Side-chain changes in a nanobody directed at an AlpA family regulator

The target was an AlpA family transcriptional regulator from Pelomonas saccharophila.

Target sequence: MARLLRIESVLAQTGQARTTHYECVAAGTMTSPIKIGPRASAWPDDEVDAIVKARIGGATDDDLRRLVTRLHAERKALAAQREASHAA

Starting nanobody, numbered sequentially along the chain: EVQLVESGGGLVQAGGFLRLSCELRGSTVSEYSTAWFRQAPGKEREFVAGMDSDGFSLEFVKGRFTISRDNAKSTVYLQMSSLKPEDTAIYFCARADTGDMAVFAEDFDYWGRGTQVTVSS

Predicted starting complex, target first:
């Protein structure tokens, strides 16, 4: 079951300070947030979990950047699946 | 119509100080995420510091740059200290339509024209 996490919940899972979290977002070692309203952003829980597990496994920053690239590509794949089902 | 007007740039010696100001005309500062970006020649704009609607500040130039705001004047500041030649860039003020912290240039909806900061060695 997918959930969207606000910043406080993300920090509780990563154990990072808020500043460190946004440094990771900017550096590409955390995924970018999704807008969930005009003034609200969140992160998919499965993406946060994947990044935490990678860090537990000893991932380097380059490993994390590759993971984030894959996770963003998975977001695009979900959008393409929705469009393909409407075109059918 | 929202307008962002930067001031305070200039030429300064290494180790020096500058304070940049950004007046947001036609907008409050307290409801929105605001930020400073910089762009050196041949490089992309990069995030320098930002503040969200709750007053949380994020500063990427560790220990040297501080963002602040004056809600009554609708103004955002960047206090720059211990300046280095690598800080030389055009500095831009930006406002997003969101109140949540944002760190990418494409997240921002309004931009100033920029102010040049040049740090001589």
């Amino acid at each position: 079951m997918a959930r969207l996490l606000r910043i406080e919940s993300v920090l509780a899972q990563t154990g990072q300070a808020r500043t460190t979290h946004y440094e990771c977002v900017a550096a590409g070692t955390m995924t970018s947030p999704i807008k969930i309203g005009p003034r609200a952003s969140a992160w998919p829980d499965d993406e946060v979990d994947a990044i935490v597990k990678a860090r537990i496994g000893g991932a380097t920053d380059d490993d994390l950047r590759r993971l984030v690239t894959r996770l963003h590509a998975e977001r695009k794949a979900l959008a393409a699946q929705r469009e393909a089902s409407h075109a059918a | 119509e929202v307008q962002l007007v930067e001031s305070g740039g200039g030429l300064v010696q290494a180790g020096g100080f500058l304070r940049l100001s950004c007046e947001l005309r036609g907008s409050t500062v307290s409801e929105y995420s605001t930020a400073w970006f910089r762009q050196a020649p041949g490089k992309e704009r990069e995030f320098v510091a930002g503040m969200d609607s709750d007053g949380f500040s994020l500063e990427f130039v560790k220990g040297r740059f501080t963002i602040s705001r004056d809600n009554a004047k609708s103004t955002v500041y960047l206090q720059m200290s211990s300046l280095k030649p690598e800080d030389t860039a055009i500095y831009f003020c930006a406002r997003a339509d969101t109140g949540d912290m944002a760190v990418f240039a494409e997240d921002f909806d309004y931009w100033g024209r920029g102010t040049q900061v040049t740090v001589s060695s």

All structures and binding effects described here were computed, and confirming them would take experiments.

The first mutant, combining D52G and L58I in CDR2, was a poorer predicted binder than the starting design, which remained the parent. Glycine gave up the salt bridge from D52 to target R18, whereas isoleucine lay against target T19 and Y22 as leucine had. The lost bridge may have been the cost, although binder D54 took up a similar pairing with the arginine and neither change was tested alone.

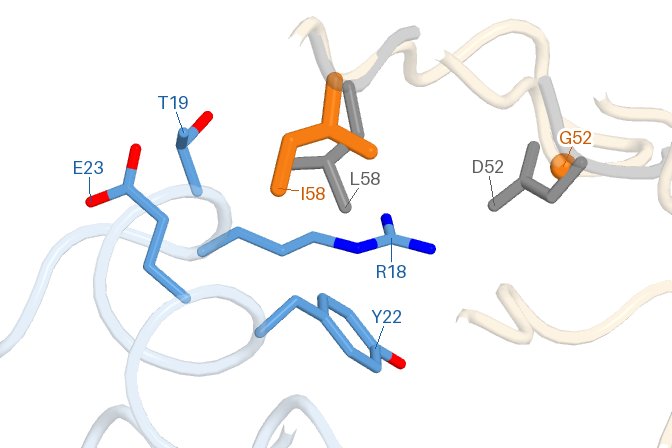
D52G and L58I near target R18, T19 and Y22, with old side chains in gray, new ones in orange and target residues in blue. Here and below, any dashes link polar atoms that lie close in one sampled model; the text counts only contacts that most of the models share.

Predicted binding was far weaker with F56L in CDR2 and D100N in CDR3. In the parent, F56 rested against target R18 and Y22, while D100 formed a salt bridge with target R6, touched A40 and hydrogen-bonded to the backbone of S41. The mutant lacked both the ring and the charge, but it could not be placed reliably on the target, so no new contacts were available to explain the loss.

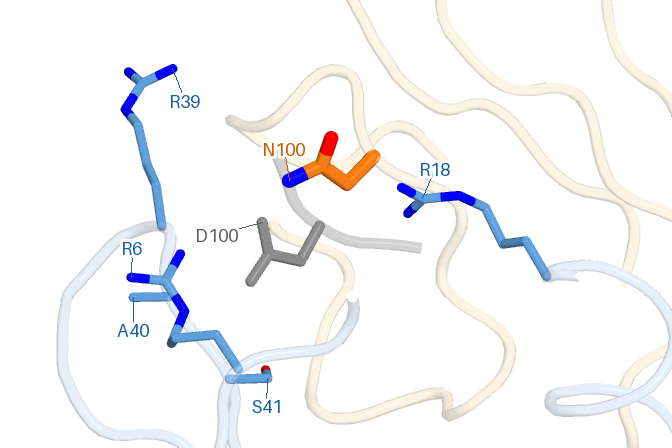
D100N with target R6, R39, A40 and S41.

Together, the CDR3 changes T98I and A102R were predicted to improve binding. T98 had only grazed target P38, R39 and A40; isoleucine settled against K35 and R39, whose long side chains offer nonpolar surface beneath their charged tips. A102 had lacked a stable partner, but arginine reached target P33 and hydrogen-bonded to S41. Binder D100 also gained a hydrogen bond to target S41. These gains apparently outweighed the loss of its bridge to target R6 and of the contact between binder V103 and target Y22. This mutant became the parent.

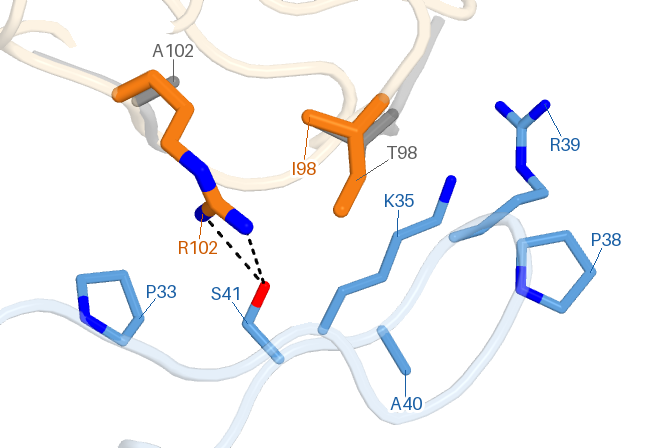
T98I and A102R with target P33, K35, R39 and S41.

Introducing S53W in CDR2 and M101W in CDR3 gave a much poorer predicted binder. W53 pressed against target R39, which serine had scarcely reached, and W101 added target R18 to methionine's contact with Y22. However, binder F56 lost target Y22, and binder I98 lost target R39, suggesting that the bulky rings made their contacts at the expense of existing ones.

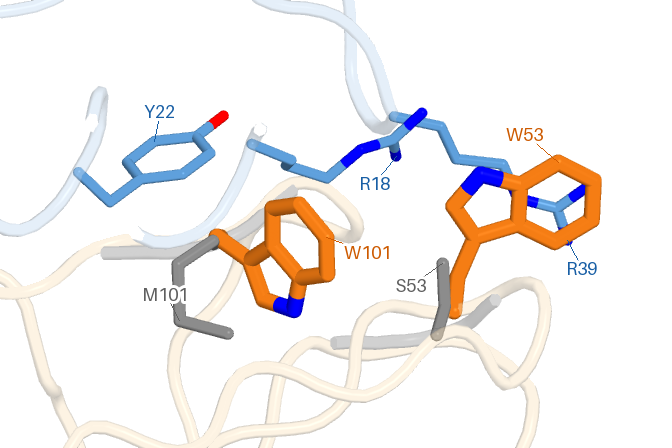
S53W and M101W with target R18, Y22 and R39.

The single change L58S was predicted to impair binding severely. Leucine had covered T19 and Y22 on the target helix, whereas serine offered only a hydrogen bond to T19. The salt bridge from binder K62 to target E23 also disappeared, as did a hydrogen bond from binder D100 to target S41. A small polar group seemed a poor substitute for nonpolar packing here.

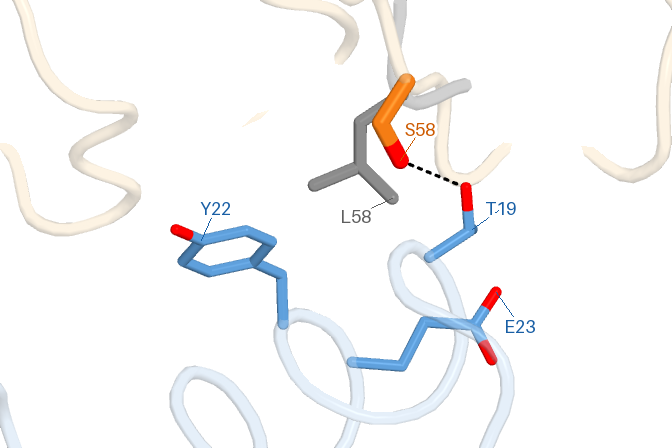
L58S with target T19, Y22 and E23.

With D100T and F104Y in CDR3, predicted binding was essentially unchanged, and the parent was retained. Threonine kept a hydrogen bond to target S41, though not the one to its backbone, and lay along R39, A40 and S41. Tyrosine preserved the ring's contacts with target V25 and A26, reached S32 and hydrogen-bonded to the V25 backbone, while binder I98 lost target R39. Unless the tyrosine masked a penalty, position 100 did not require a negative charge.

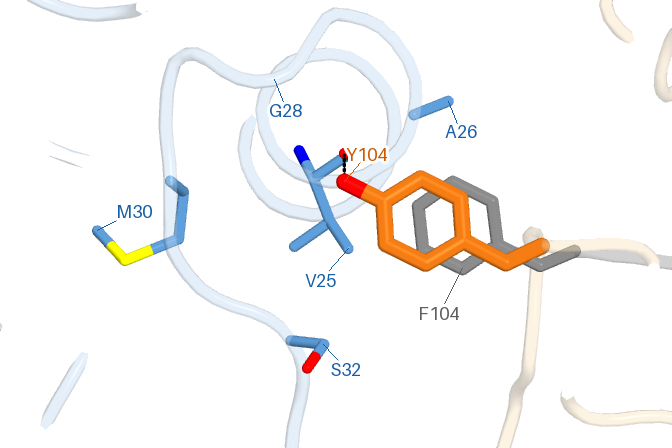
F104Y with target V25, A26 and S32.

The mutant bearing F56V and D100N was a far poorer predicted binder. It removed the ring that lay against target R18, T19 and Y22 and altered the side chain bonded to target S41, and no dependable binding arrangement emerged. Both mutants containing D100N had now behaved this way, but each also carried an aliphatic residue at position 56, so the causes could not be separated.

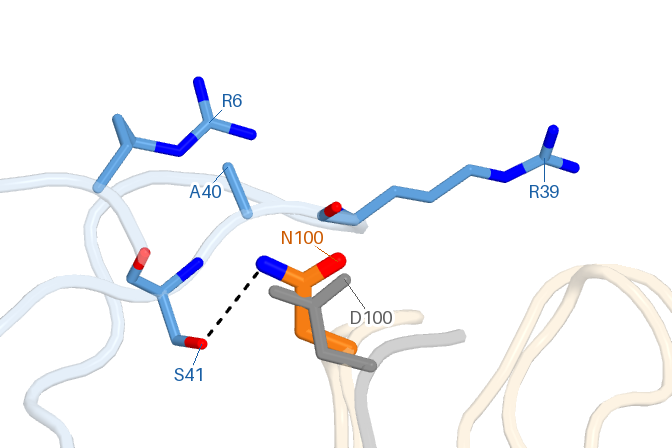
D100N with target R6 and R39 through S41.

Predicted binding became stronger with F56K and F104R, and both were carried forward. R104 stayed against target V25 and hydrogen-bonded to the backbones of V25 and A26, a plausible use of arginine because carbonyls near the end of a helix are often free to accept bonds. K56 retained contact only with target R18, bringing like charges close together. Meanwhile, the backbone of binder S57 bonded to that arginine and binder F60 gained target T19 and Y22, although binder I98 lost target R39 and binder D100 lost a bond to target S41. The benefit could have come from either change or from this rearrangement.

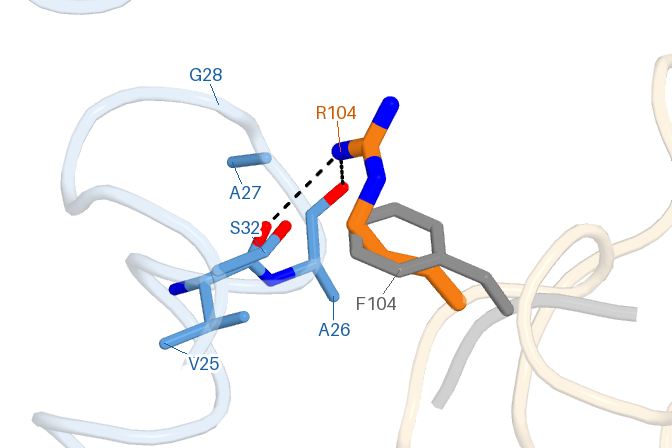
F104R with target V25, A26, G28 and S32.

D54T in CDR2 made no appreciable difference to predicted binding and was not kept. Aspartate had only brushed target R39, and threonine made no lasting contact, consistent with a position at the margin of the interface.

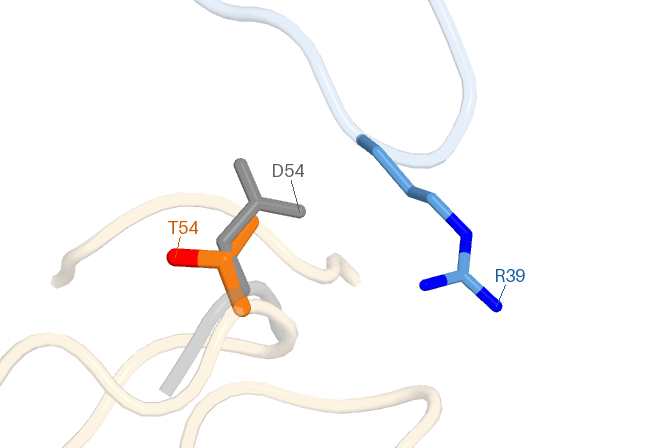
D54T with target R39.

The CDR1 mutant S30H was neither a better nor a poorer predicted binder, so the parent stayed. Histidine, like serine, hardly reached target R39. Binder D100 regained a hydrogen bond to target S41 without evident benefit.

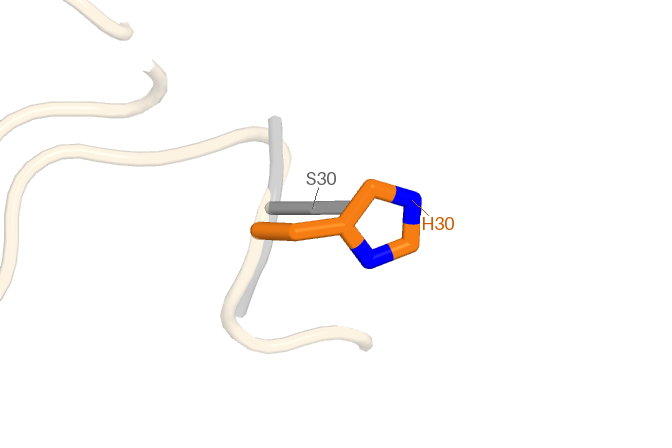
S30H, with no target residue near enough to be drawn.

Combining S57W in CDR2 with R102Y in CDR3 was predicted to impair binding. Position 57 bonded to target R18 through its backbone, and that bond survived. Tyrosine kept arginine's contact with target P33 but lost the hydrogen bond to S41. Although binder I98 gained contacts along target R39 to S41, binder F60 lost target T19, and the backbone bond between binder G99 and target P38 disappeared. The lost hydrogen bonds may have mattered more than the added packing.

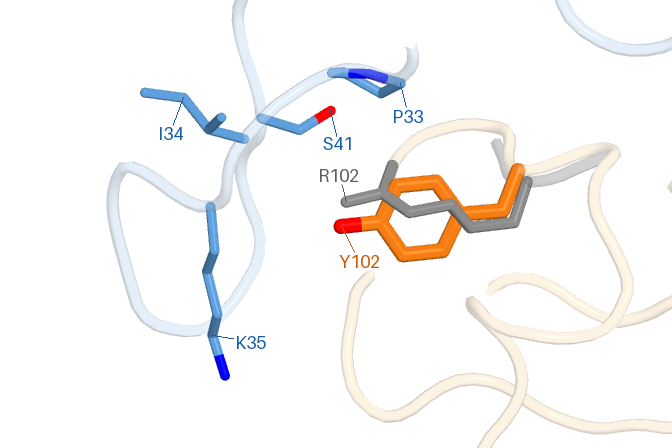
R102Y with target P33, K35 and S41.

S33D in CDR1 produced a better predicted binder, which became the parent. Neither serine nor aspartate contacted the target consistently, and binder D100 merely exchanged its bond to the target S41 backbone for another to the same residue. The contacts did not explain the gain, though longer-range attraction to the site's basic residues was one possibility.

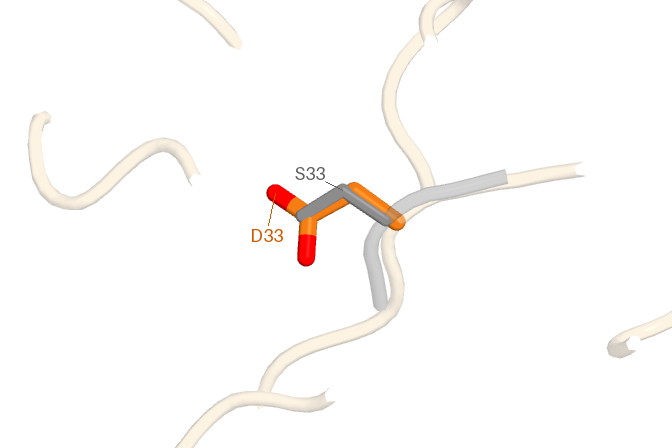
S33D, with no target residue near enough to be drawn.

S57G with D100I left predicted binding much weaker. Glycine preserved the backbone bond to target R18. Isoleucine, whose side chain cannot hydrogen-bond, lay against target P33, K35 and S41, where aspartate had followed R39 to S41 and bonded to the serine. Binder G99 lost its bond to target P38, and binder R102 lost target P33 and S41, suggesting that a polar residue at position 100 helped seat the surrounding loop.

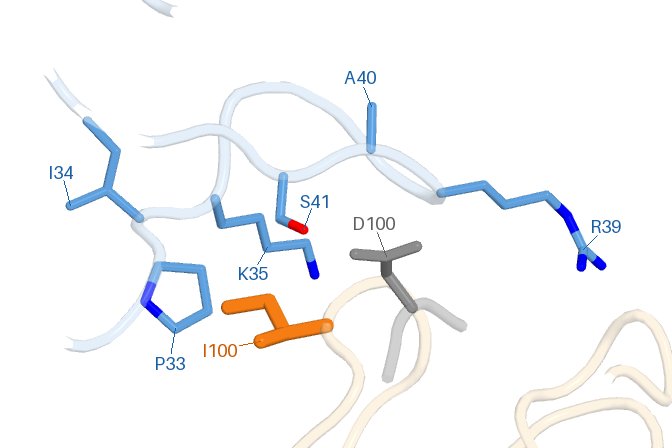
D100I with target P33, K35, R39 and S41.

The adjacent CDR3 changes I98F and G99F were predicted to impair binding greatly. In the parent, I98 lay against target K35 and G99 made the backbone bond to target P38; the mutant had no reliable placement. The rings may have crowded this close approach, or the loop may have needed glycine's conformational freedom.

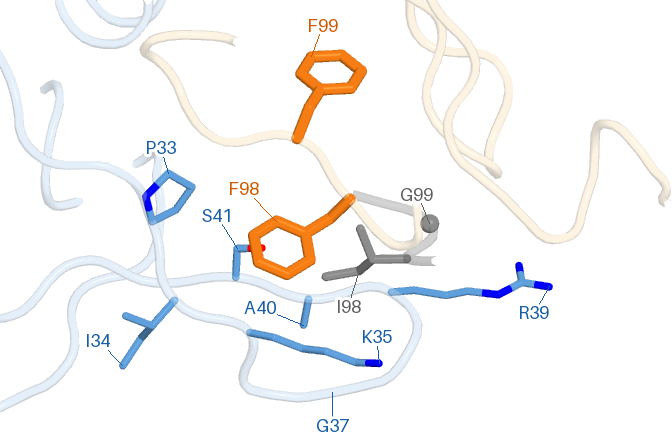
I98F and G99F laid onto the parent's pose, with target K35, G37, R39 and S41.

A far poorer predicted binder resulted from K56N and D100G. Asparagine removed the charge opposition with target R18 but also most of the contact. Glycine gave up aspartate's packing along target R39 to S41 and its hydrogen bond. Binder R102 bonded to the target P33 backbone in place of S41, and binder G99 again lost target P38. The resemblance to the D100I mutant pointed toward position 100, though that position was never changed alone.

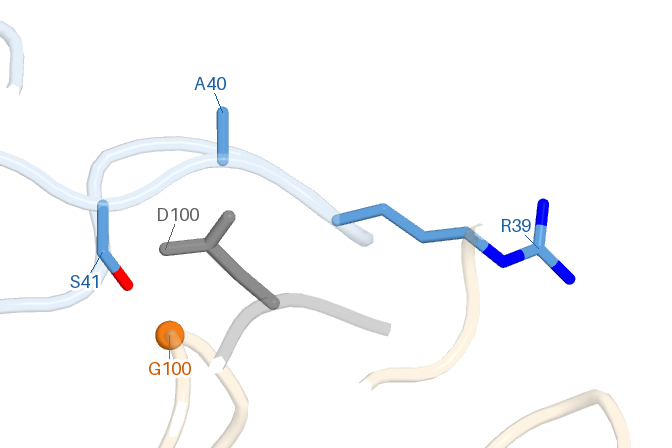
D100G with target R39, A40 and S41.

Predicted binding was weaker for S53K in CDR2. Lysine lay against target R39, which serine had only skimmed, but binder D100 lost its contact with that arginine, despite regaining a bond to the target S41 backbone. The bond from binder G99 to target P38 was also lost. As in the mutant containing S53W, a larger side chain here appeared to disturb the fit of CDR3.

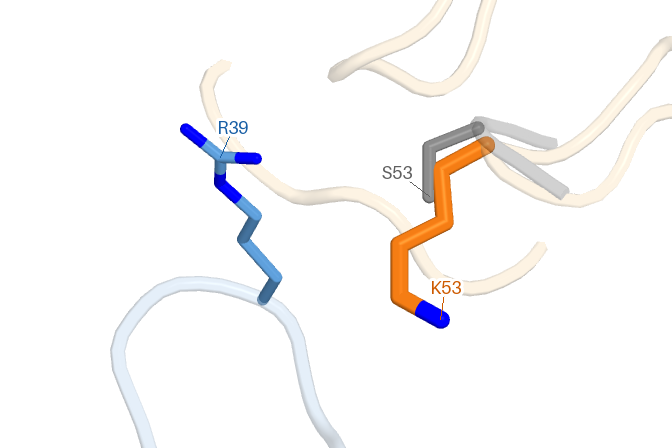
S53K with target R39.

The best design overall was the parent established by S33D, which also carried F56K, T98I, A102R and F104R. It was a far better predicted binder than the starting nanobody, and its interface was modelled with confidence.

Final sequence: EVQLVESGGGLVQAGGFLRLSCELRGSTVSEYDTAWFRQAPGKEREFVAGMDSDGKSLEFVKGRFTISRDNAKSTVYLQMSSLKPEDTAIYFCARADIGDMRVRAEDFDYWGRGTQVTVSS

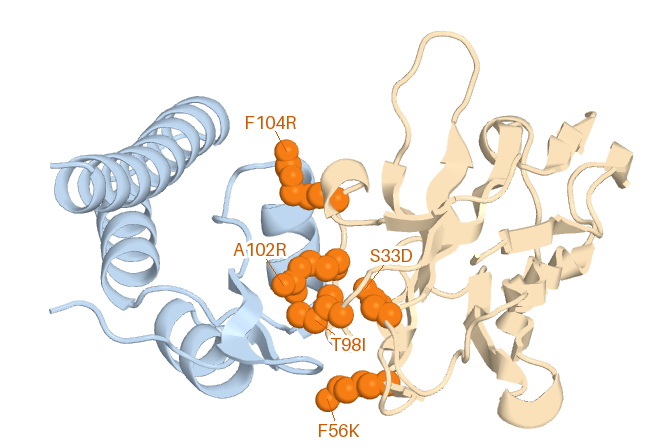
The final complex, with the target in pale blue, the binder in pale orange and side chains that differ from the start as orange spheres.

The predictions favored a binder that covered the target helix with nonpolar side chains: L58, F60, M101 and V103 lay over the face formed by target T19, Y22, V25 and A26. Hydrogen bonds flanked this patch, from the backbone of binder S57 to target R18 and from binder R104, favored together with K56, to the target backbone at V25 and A26. Along target P33 to S41, the preferred CDR3 had isoleucine at 98, glycine at 99, a short hydrogen-bonding residue at 100 (aspartate, or perhaps threonine) and arginine at 102. Aspartate at binder position 33 helped without steady contact.

The predictions disfavored serine at binder position 58 and lysine at 53. On the less direct evidence of paired changes, they also argued against removing D52, placing aromatic rings at 53, 98, 99, 101 or 102, or using asparagine, isoleucine or glycine at 100. Added contacts generally did not pay when they displaced those already holding CDR3 against the target.